The target, a carrier domain-containing protein from Actinomycetes: MSENDRVLVDALTDLVRRTAYQICGEQPGVPQPEQLSDLDSFSVVQVLLELEKSTELMLLEELGSFRGSTFEELAENIVEIARDRNATPELAGRVRDLASSDQAPSA

The starting binder, a nanobody: QVQLVESGGGLVQAGGSLRLSCAASGLTFRIKDMGWFRQAPGKEREFVAAIYTEGNTFYADSVKGRFTISRDNSKNTQYLQMNSLKPEDTAVYYCAAPIEDDSGSRITGVYWGQGTQVTVSS

A model of the two together, with the target as the first chain:
């Protein structure tokens, strides 16, 4: 993994975690997850749909090879999806813009 | 491996009702939880309702009290009863079945139906 990919993965891991906190926080009685595998099936689907909005990647359609249980492992898979589509610069720019807000993306 | 086919969409006046069905075929033993998403023109696909293997249900706030999800496991079919429909319910409704590994702690994909159009006129 290149140095640029490591920086991108770290930023995406934070985005993934914050997104999972948001989805679970909107659901009464659902605890804050410590990792991706703590989420129920439909919470994972909702996290992925929100991440598709944030990253402009078709994550749900590309999951077939994904085997991770952690937020970082999902972030790594997202970088791989972007690389396969030659979209890593766009992803890096989008994630950077989201990180500068310190919150979920503004419109 | 698994195919999901929605039916029951159509045009209805505000305040009316529709019942959507989603029949699963193929390797249906892979299907555990089932649910619905919808997508209105120019908007993102959003969660509507889910029914879990244990029988518990969960609804988006915008449809609570108006929509009821149910399933008939002997027919591998889930249903969405939509009452008191509003123009803002207009969307393509998608049946969804997350694909879980044997442990049930990880999804590896989602089966989607082709979608059925629901149009609520005022």
């Amino acid at each position: 993994m290149s140095e640029n990919d490591r920086v991108l993965v770290d930023a995406l891991t934070d985005l993934v975690r914050r997104t999972a906190y948001q989805i679970c926080g909107e659901q009464p009685g659902v605890p804050q997850p410590e990792q991706l595998s703590d989420l129920d099936s439909f919470s994972v689907v909702q996290v992925l749909l929100e991440l598709e909005k944030s990253t402009e990647l078709m994550l749900l359609e590309e999951l077939g090879s994904f085997r991770g249980s952690t937020f970082e492992e999902l972030a790594e898979n997202i970088v791989e999806i972007a690389r396969d589509r030659n979209a890593t610069p766009e992803l890096a720019g989008r994630v950077r813009d989201l990180a500068s807000s310190d919150q979920a993306p503004s419109a | 491996q698994v195919q999901l086919v929605e039916s029951g969409g159509g045009l209805v006046q505000a305040g009316g009702s529709l019942r959507l069905s989603c029949a699963a075929s193929g390797l249906t033993f892979r299907i555990k939880d089932m649910g619905w998403f919808r997508q209105a023109p120019g908007k993102e696909r959003e969660f509507v309702a889910a029914i879990y293997t244990e029988g518990n249900t969960f609804y988006a706030d915008s449809v609570k009290g108006r929509f009821t999800i149910s399933r008939d496991n002997s027919k591998n079919t889930q249903y969405l009863q939509m009452n008191s429909l509003k123009p803002e319910d207009t969307a393509v409704y998608y049946c969804a079945a997350p694909i879980e590994d044997d442990s049930g702690s990880r999804i590896t994909g989602v089966y989607w139906g082709q979608g059925t159009q629901v149009t609520v006129s005022s």

The site spans a target helix bearing Ser41, Phe42 and Val45, with nearby loops contributing Gln27, Asp40 and Arg67. The nanobody meets it with all three CDRs and part of its framework. We number each chain sequentially, without an antibody scheme. All structures and effects here come from computation, not from experiment.

Each round makes replacements in the working design, our best so far. Replaced residues belong to the binder, and the residues they touch belong to the target.

We begin with G35L in CDR1 and T108R in CDR3. Gly35 grazes Phe42, while Thr108 lies lightly against Leu63, Gly64 and Phe66. Grafting these onto the working design is predicted to loosen its grip greatly. No reliable pose emerges. Both side chains grow, so crowding is plausible at either position.

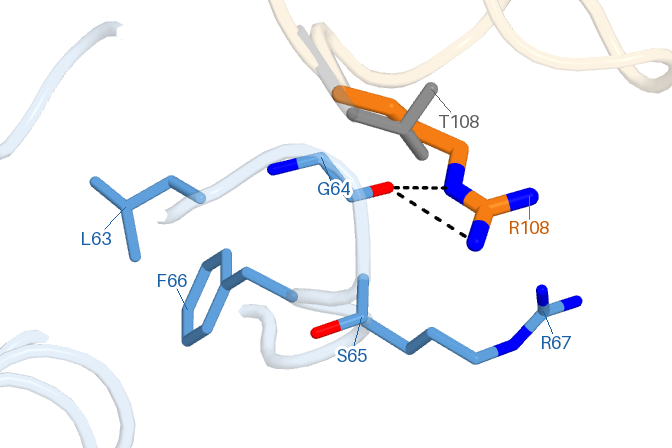
T108R beside target residues Leu63 to Arg67, with the old side chain gray, the new one orange and the target blue. Only one of the repeated predictions is pictured each time, with dashes for its possible hydrogen bonds; the text goes by what most predictions agree on, which may be fewer bonds.

Next come Y52K in CDR2 and S105T in CDR3. Tyr52 hydrogen-bonds to Asp40 and rests against it and Phe42; Ser105 brushes Ser37. Relative to the working design, the pair makes the predicted interaction weaker. Lys52 forms a salt bridge with Asp40 and a hydrogen bond to Gln27, and Thr105 skims Ser37 and Leu39. But the binder's Asp33 loses its bond to Ser41 and sits near the target's like-charged Asp40, which may offset those gains.

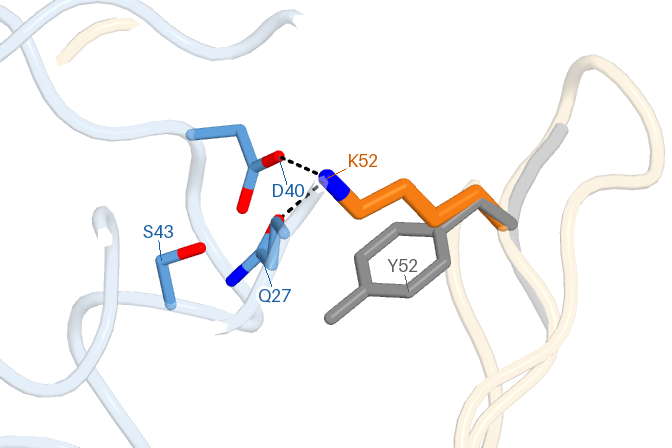
Y52K near target Gln27, Asp40 and Ser43, with the old binder laid onto the new pose.

Round three tries F58P in CDR2, where phenylalanine leans on Gln27, and A96L at the base of CDR3, where alanine just reaches Phe42. With these in place, the modelled target is engaged less well. Leu96 does press on Phe42, but Pro58 finds no lasting partner. Losing Gln27 may matter, as may proline's constraint on the backbone.

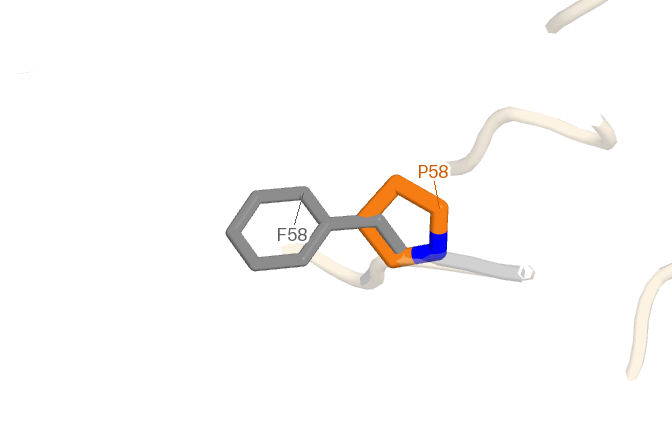
F58P, with the old binder laid onto the new pose and no target residue near enough to draw.

Now take F58N and S105A, again changing the ring against Gln27 and the serine that brushes Ser37. Grafting them on improves the predicted grip. Asn58 hydrogen-bonds to Gln27, while Ala105 makes no consistent contact. One amide pairing with another is the natural explanation, though neither replacement is tested alone. Both go into the working design.

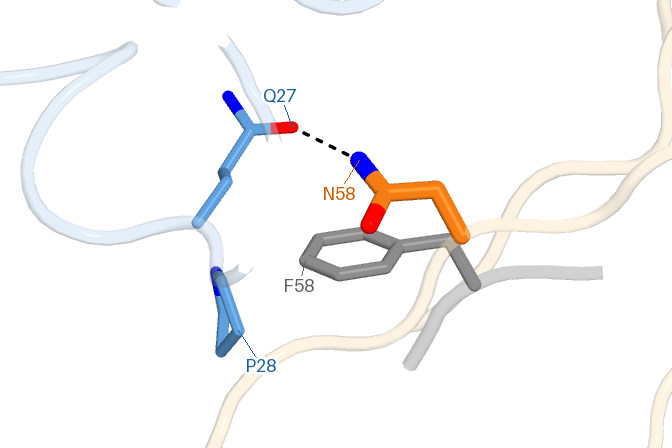
F58N beside target Gln27 and Pro28.

Round five combines D33V in CDR1 with R106H in CDR3. Asp33 hydrogen-bonds to Ser41 and touches Phe42; Arg106 skims the loop from Phe66 to Ser69. The computed interaction becomes weaker. His106 lies against Arg67 and bonds to its backbone. Val33 keeps Phe42 but cannot bond to Ser41, a role the binder's Glu100 takes up, and the binder's Tyr52 slips off Phe42. That rearrangement may be the cost.

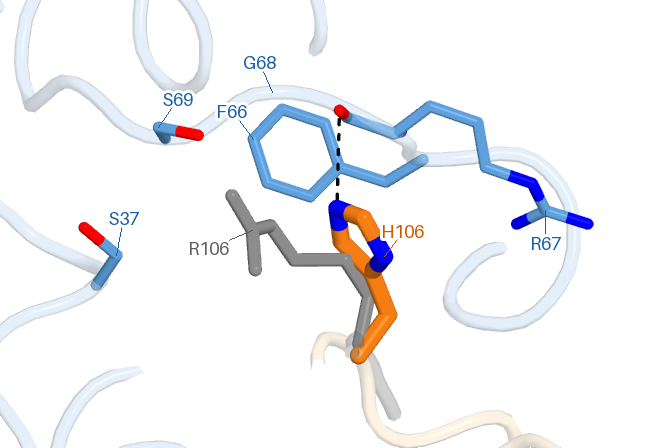
R106H near target Ser37 and Phe66 to Ser69.

We turn to Y52N, replacing the tyrosine against Asp40 and Phe42, and N58F, replacing the asparagine bonded to Gln27. With this pair, the target is predicted to be engaged far worse, and no credible pose appears. The starting design managed with Phe58, so suspicion falls on Asn52, or on changing both CDR2 contacts at once.

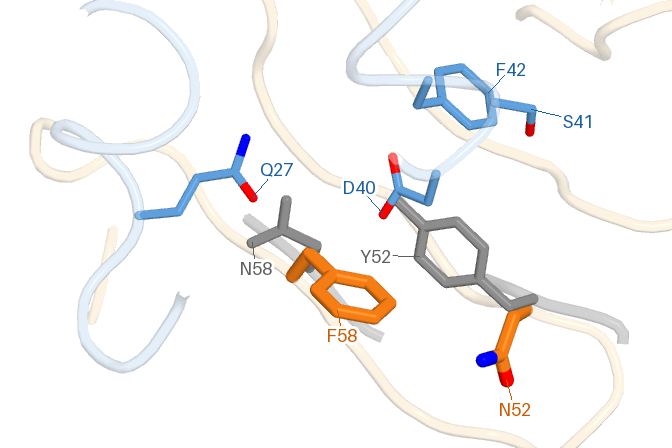
Y52N and N58F near target Gln27, Asp40, Ser41 and Phe42.

Round seven brings A50W, at a CDR2 alanine touching Phe42, and R106Y, at the arginine skimming Phe66 to Ser69. Grafting these loosens the modelled grip. Trp50 bonds to Ser41 and reaches Phe42 and Val45, while Tyr106 meets Ser37 and Ser69. However, the pose shifts, and the binder's Asp33 and Phe37 both lose Phe42. The large ring appears to gain its contacts by displacing existing ones.

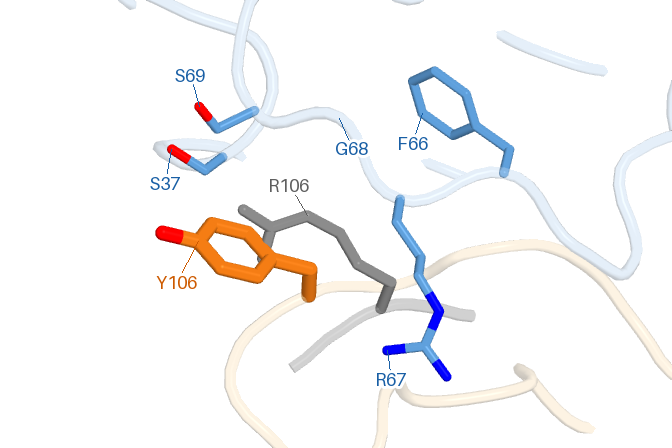
R106Y near target Ser37 and Phe66 to Ser69.

Next we have M34W and G35K, at CDR1 neighbours that only graze Phe42. Relative to the working design, the predicted interaction is much weaker, with no trustworthy pose. Position 34 usually points into the nanobody's core, where tryptophan may not fit, and Lys35 would put bulk and charge beside a hydrophobic ring.

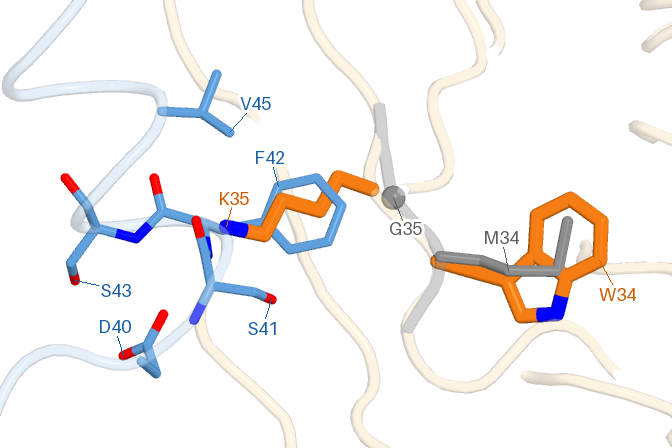
M34W and G35K near target Asp40 to Ser43 and Val45, with the variant laid onto the earlier design's pose.

Round nine changes CDR3 with P98R and D101F. Pro98 sits against Ser41 and Phe42, and Asp101 lightly touches Arg67. With these in place, computed engagement is far worse. Arg98 keeps only Ser41, and Phe101 has no stable partner. The pose moves, taking the binder's Phe47 off Phe42 and its Phe37 off Gln46. A charged side chain probably covers Phe42 poorly, and losing an acid near Arg67 may also count.

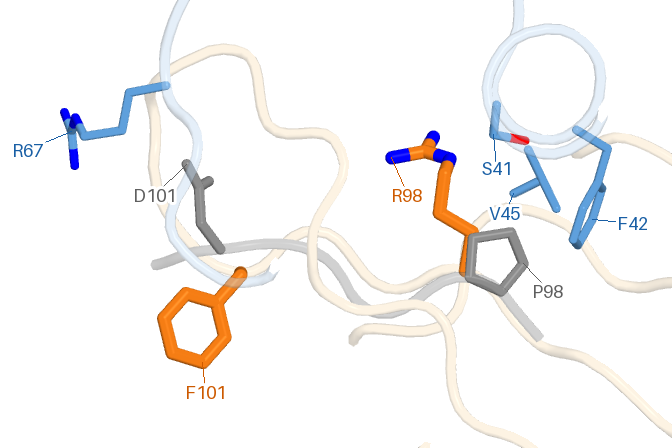
P98R and D101F near target Ser41, Phe42, Val45 and Arg67.

Then come Y52V, at the tyrosine on Asp40 and Phe42, and R106L, at the arginine alongside Phe66 to Ser69. Grafting them leaves the predicted grip about unchanged. Val52 touches Asp40 without a hydrogen bond. Leu106 nestles among Leu36, Ser37, Val44 and Phe66, bonding backbone to backbone with Phe66. Gains there may balance losses at 52. We keep the working design.

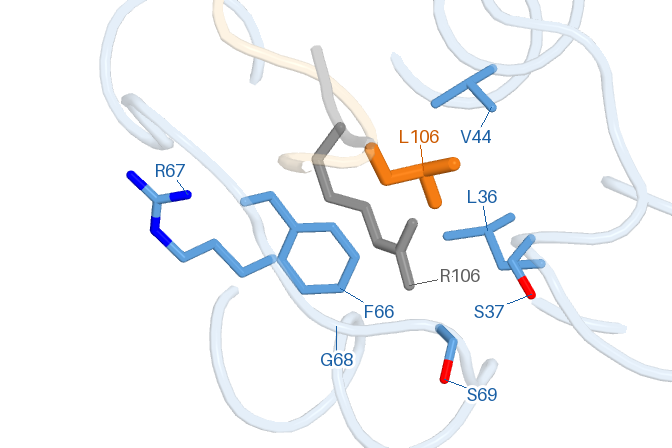
R106L among target Leu36, Ser37, Val44 and Phe66 to Ser69.

Round eleven pairs A50F with P98Q. Both old residues touch Phe42, and the proline also meets Ser41. The modelled interaction becomes much weaker, and the complex has no dependable pose. Phe50 may crowd the target's ring, or Gln98 may be too polar to cover it.

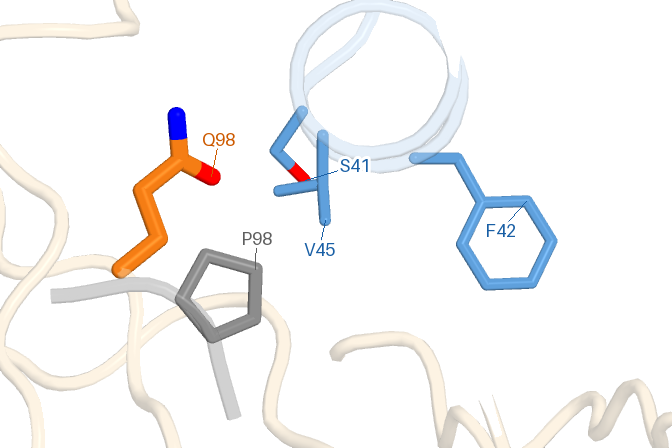
P98Q beside target Ser41, Phe42 and Val45.

Now consider D33A and G35L. The aspartate bonds to Ser41 and touches Phe42, which the glycine grazes. With these replacements, the target is predicted to be engaged far worse, again without a convincing pose. Leu35 has now given this result with different partners, suggesting little room there, although Ala33 also gives up a hydrogen bond.

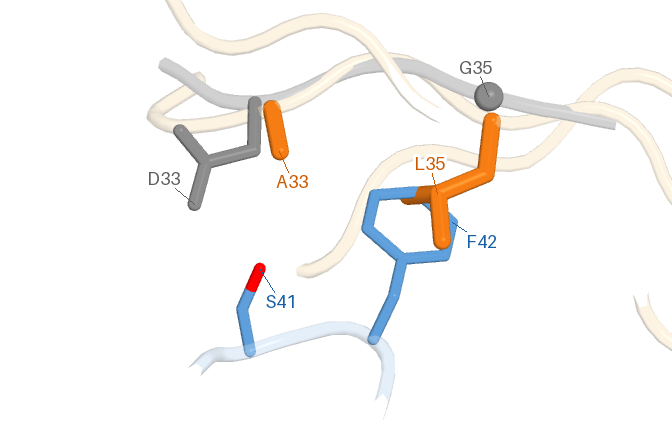
D33A and G35L near target Ser41 and Phe42, with the variant laid onto the earlier design's pose.

Round thirteen applies G35K and A50P to two small residues bordering Phe42. Grafting them greatly loosens the computed grip, and no pose can be trusted. Every enlargement of Gly35 has gone this way, consistent with the target's ring needing that space. Proline could also distort the strand at 50.

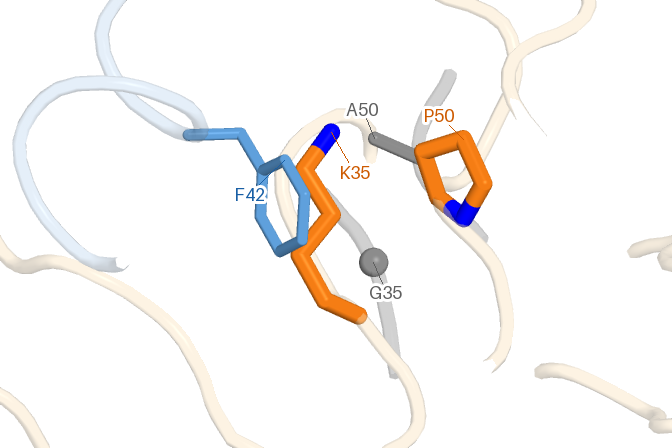
G35K and A50P beside target Phe42.

We move to I107L and V110L in CDR3. Ile107 touches Ser41 and Val44, and Val110 touches Val45. Relative to the working design, these make the predicted interaction stronger. The pose shifts: Leu110 spans Ser41, Phe42 and Val45, Leu107 moves to Arg67, and the binder's Thr108 bonds backbone to backbone with Phe66. Wider coverage of helix and loop seems to outweigh the binder's Asp33 losing its bond to Ser41. We carry both leucines forward.

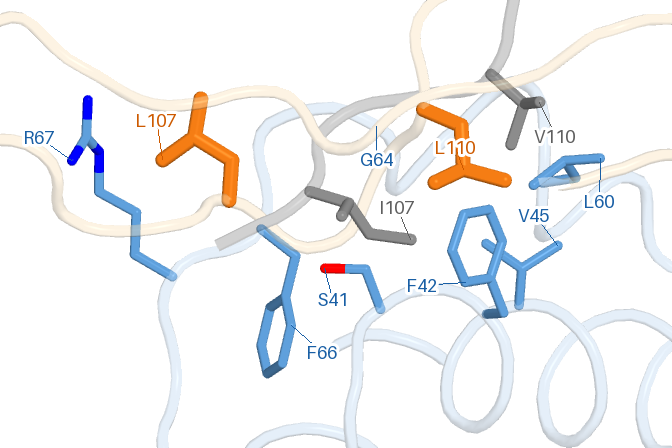
I107L and V110L near target Ser41, Phe42, Val45, Leu60, Gly64, Phe66 and Arg67.

Round fifteen introduces D33I and A50M, at residues that both lie against Phe42. With them in place, modelled engagement is far worse, with no reliable pose. Methionine may overfill position 50, as the aromatic residues seemed to, while isoleucine puts a branched, nonpolar group beside Ser41. We cannot separate their effects.

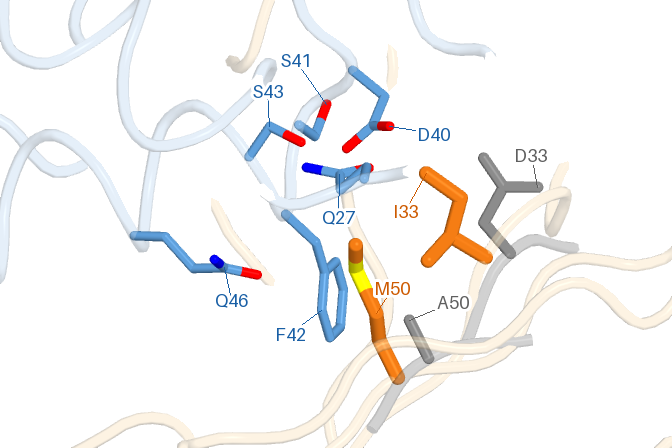
D33I and A50M near target Gln27, Asp40 to Ser43 and Gln46.

Next are P98F and T108A. Pro98 touches Ser41 and Phe42; Thr108 rests on Phe66 and hydrogen-bonds to its backbone. Grafting this pair improves the predicted grip. Phe98 covers Ser41, Phe42 and Val45, while Ala108 has no lasting contact. As the pose shifts, the binder's Asp33 regains its bond to Ser41, though its Asp101 loses a salt bridge with Arg67. An aromatic ring plausibly suits this hydrophobic patch, and Ala108 may let CDR3 resettle. Both join the working design.

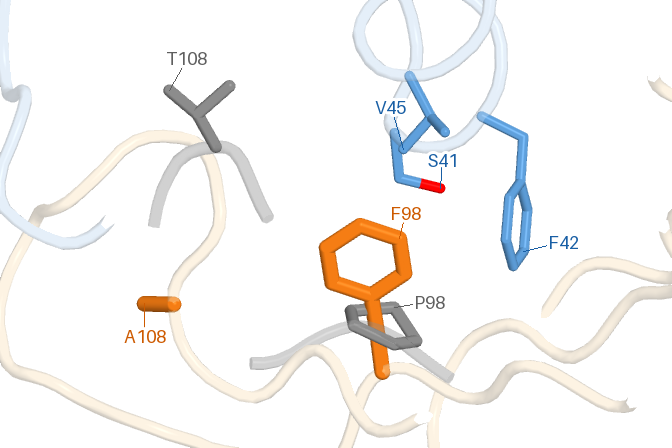
P98F and T108A near target Ser41, Phe42 and Val45, with the old binder laid onto the new pose.

Round seventeen tries F98L and S103G. Phe98 lies across Ser41, Phe42 and Val45, and Ser103, also in CDR3, bonds through its backbone to Arg67. The computed interaction becomes much weaker. Gly103 retains that bond, but Leu98 reaches only Ser41, and the binder's Asn58 loses its bond to Gln27. Reduced cover of Phe42 and Val45 is the likely cause, although glycine may also slacken the loop.

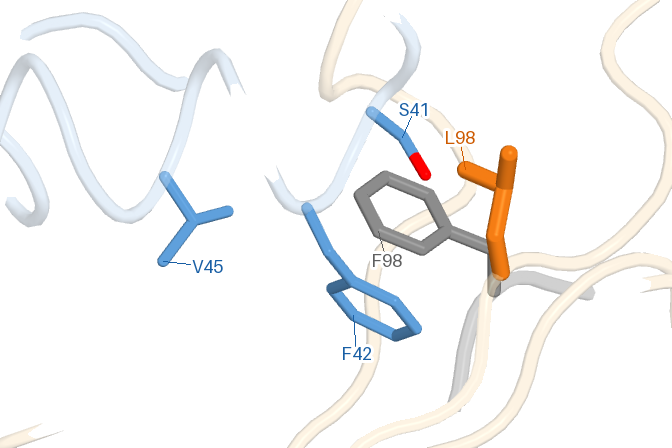
F98L beside target Ser41, Phe42 and Val45.

Now we make N58H and L107I. Asn58 bonds to Gln27, and Leu107 by now sits against Leu48 and Leu60. With these in place, the target is predicted to be engaged about as well as before. His58 touches Gln27 without the bond, Ile107 keeps both partners and adds Gly64, and the binder's Tyr52 regains Phe42. These modest exchanges may cancel, and the working design stays.

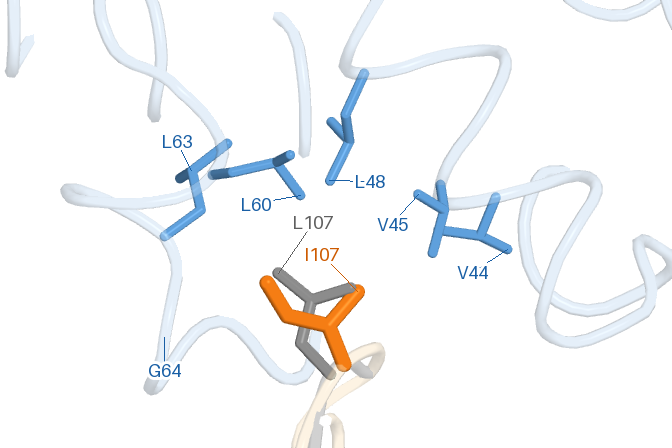
L107I among target Val44, Val45, Leu48, Leu60, Leu63 and Gly64.

The best design overall is therefore that of round sixteen, carrying F58N, P98F, S105A, I107L, T108A and V110L. Its modelled interface is confident, and its predicted binding is far better than at the start.

Its sequence: QVQLVESGGGLVQAGGSLRLSCAASGLTFRIKDMGWFRQAPGKEREFVAAIYTEGNTNYADSVKGRFTISRDNSKNTQYLQMNSLKPEDTAVYYCAAFIEDDSGARLAGLYWGQGTQVTVSS

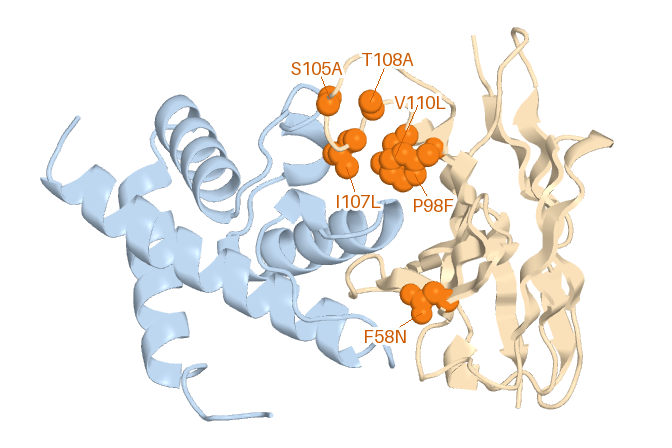
The whole final complex, with the target pale blue, the binder pale orange and side chains that differ from the start as orange spheres.

So what does this target want? Remembering that replacements always came in pairs, the predictions favor a close, largely hydrophobic fit around its Phe42 and Val45. On the binder, that means an aromatic ring at 98, the framework's Phe37 and Trp112, and small residues at 35, 50 and 96. Leu110 belongs to an improving pair, though it is not among the final contacts. Leucine or isoleucine at 107 suits the target's Leu48 and Leu60.

Around that centre, the predictions favor hydrogen bonds from the binder's Asp33, Tyr52 and Asn58 to the target's Ser41, Asp40 and Gln27 respectively, although comparable designs manage without those at 52 or 58. The binder's Ser103 and Arg106 hold the target loop from Phe66 to Ser69, largely through backbone bonds.

The predictions argue against enlarging binder positions 35 or 50, putting nonpolar residues at 33, or using arginine, glutamine or leucine at 98. They also suggest that a new salt bridge or a bigger ring is a poor trade when it unsettles the fit around the target's Phe42.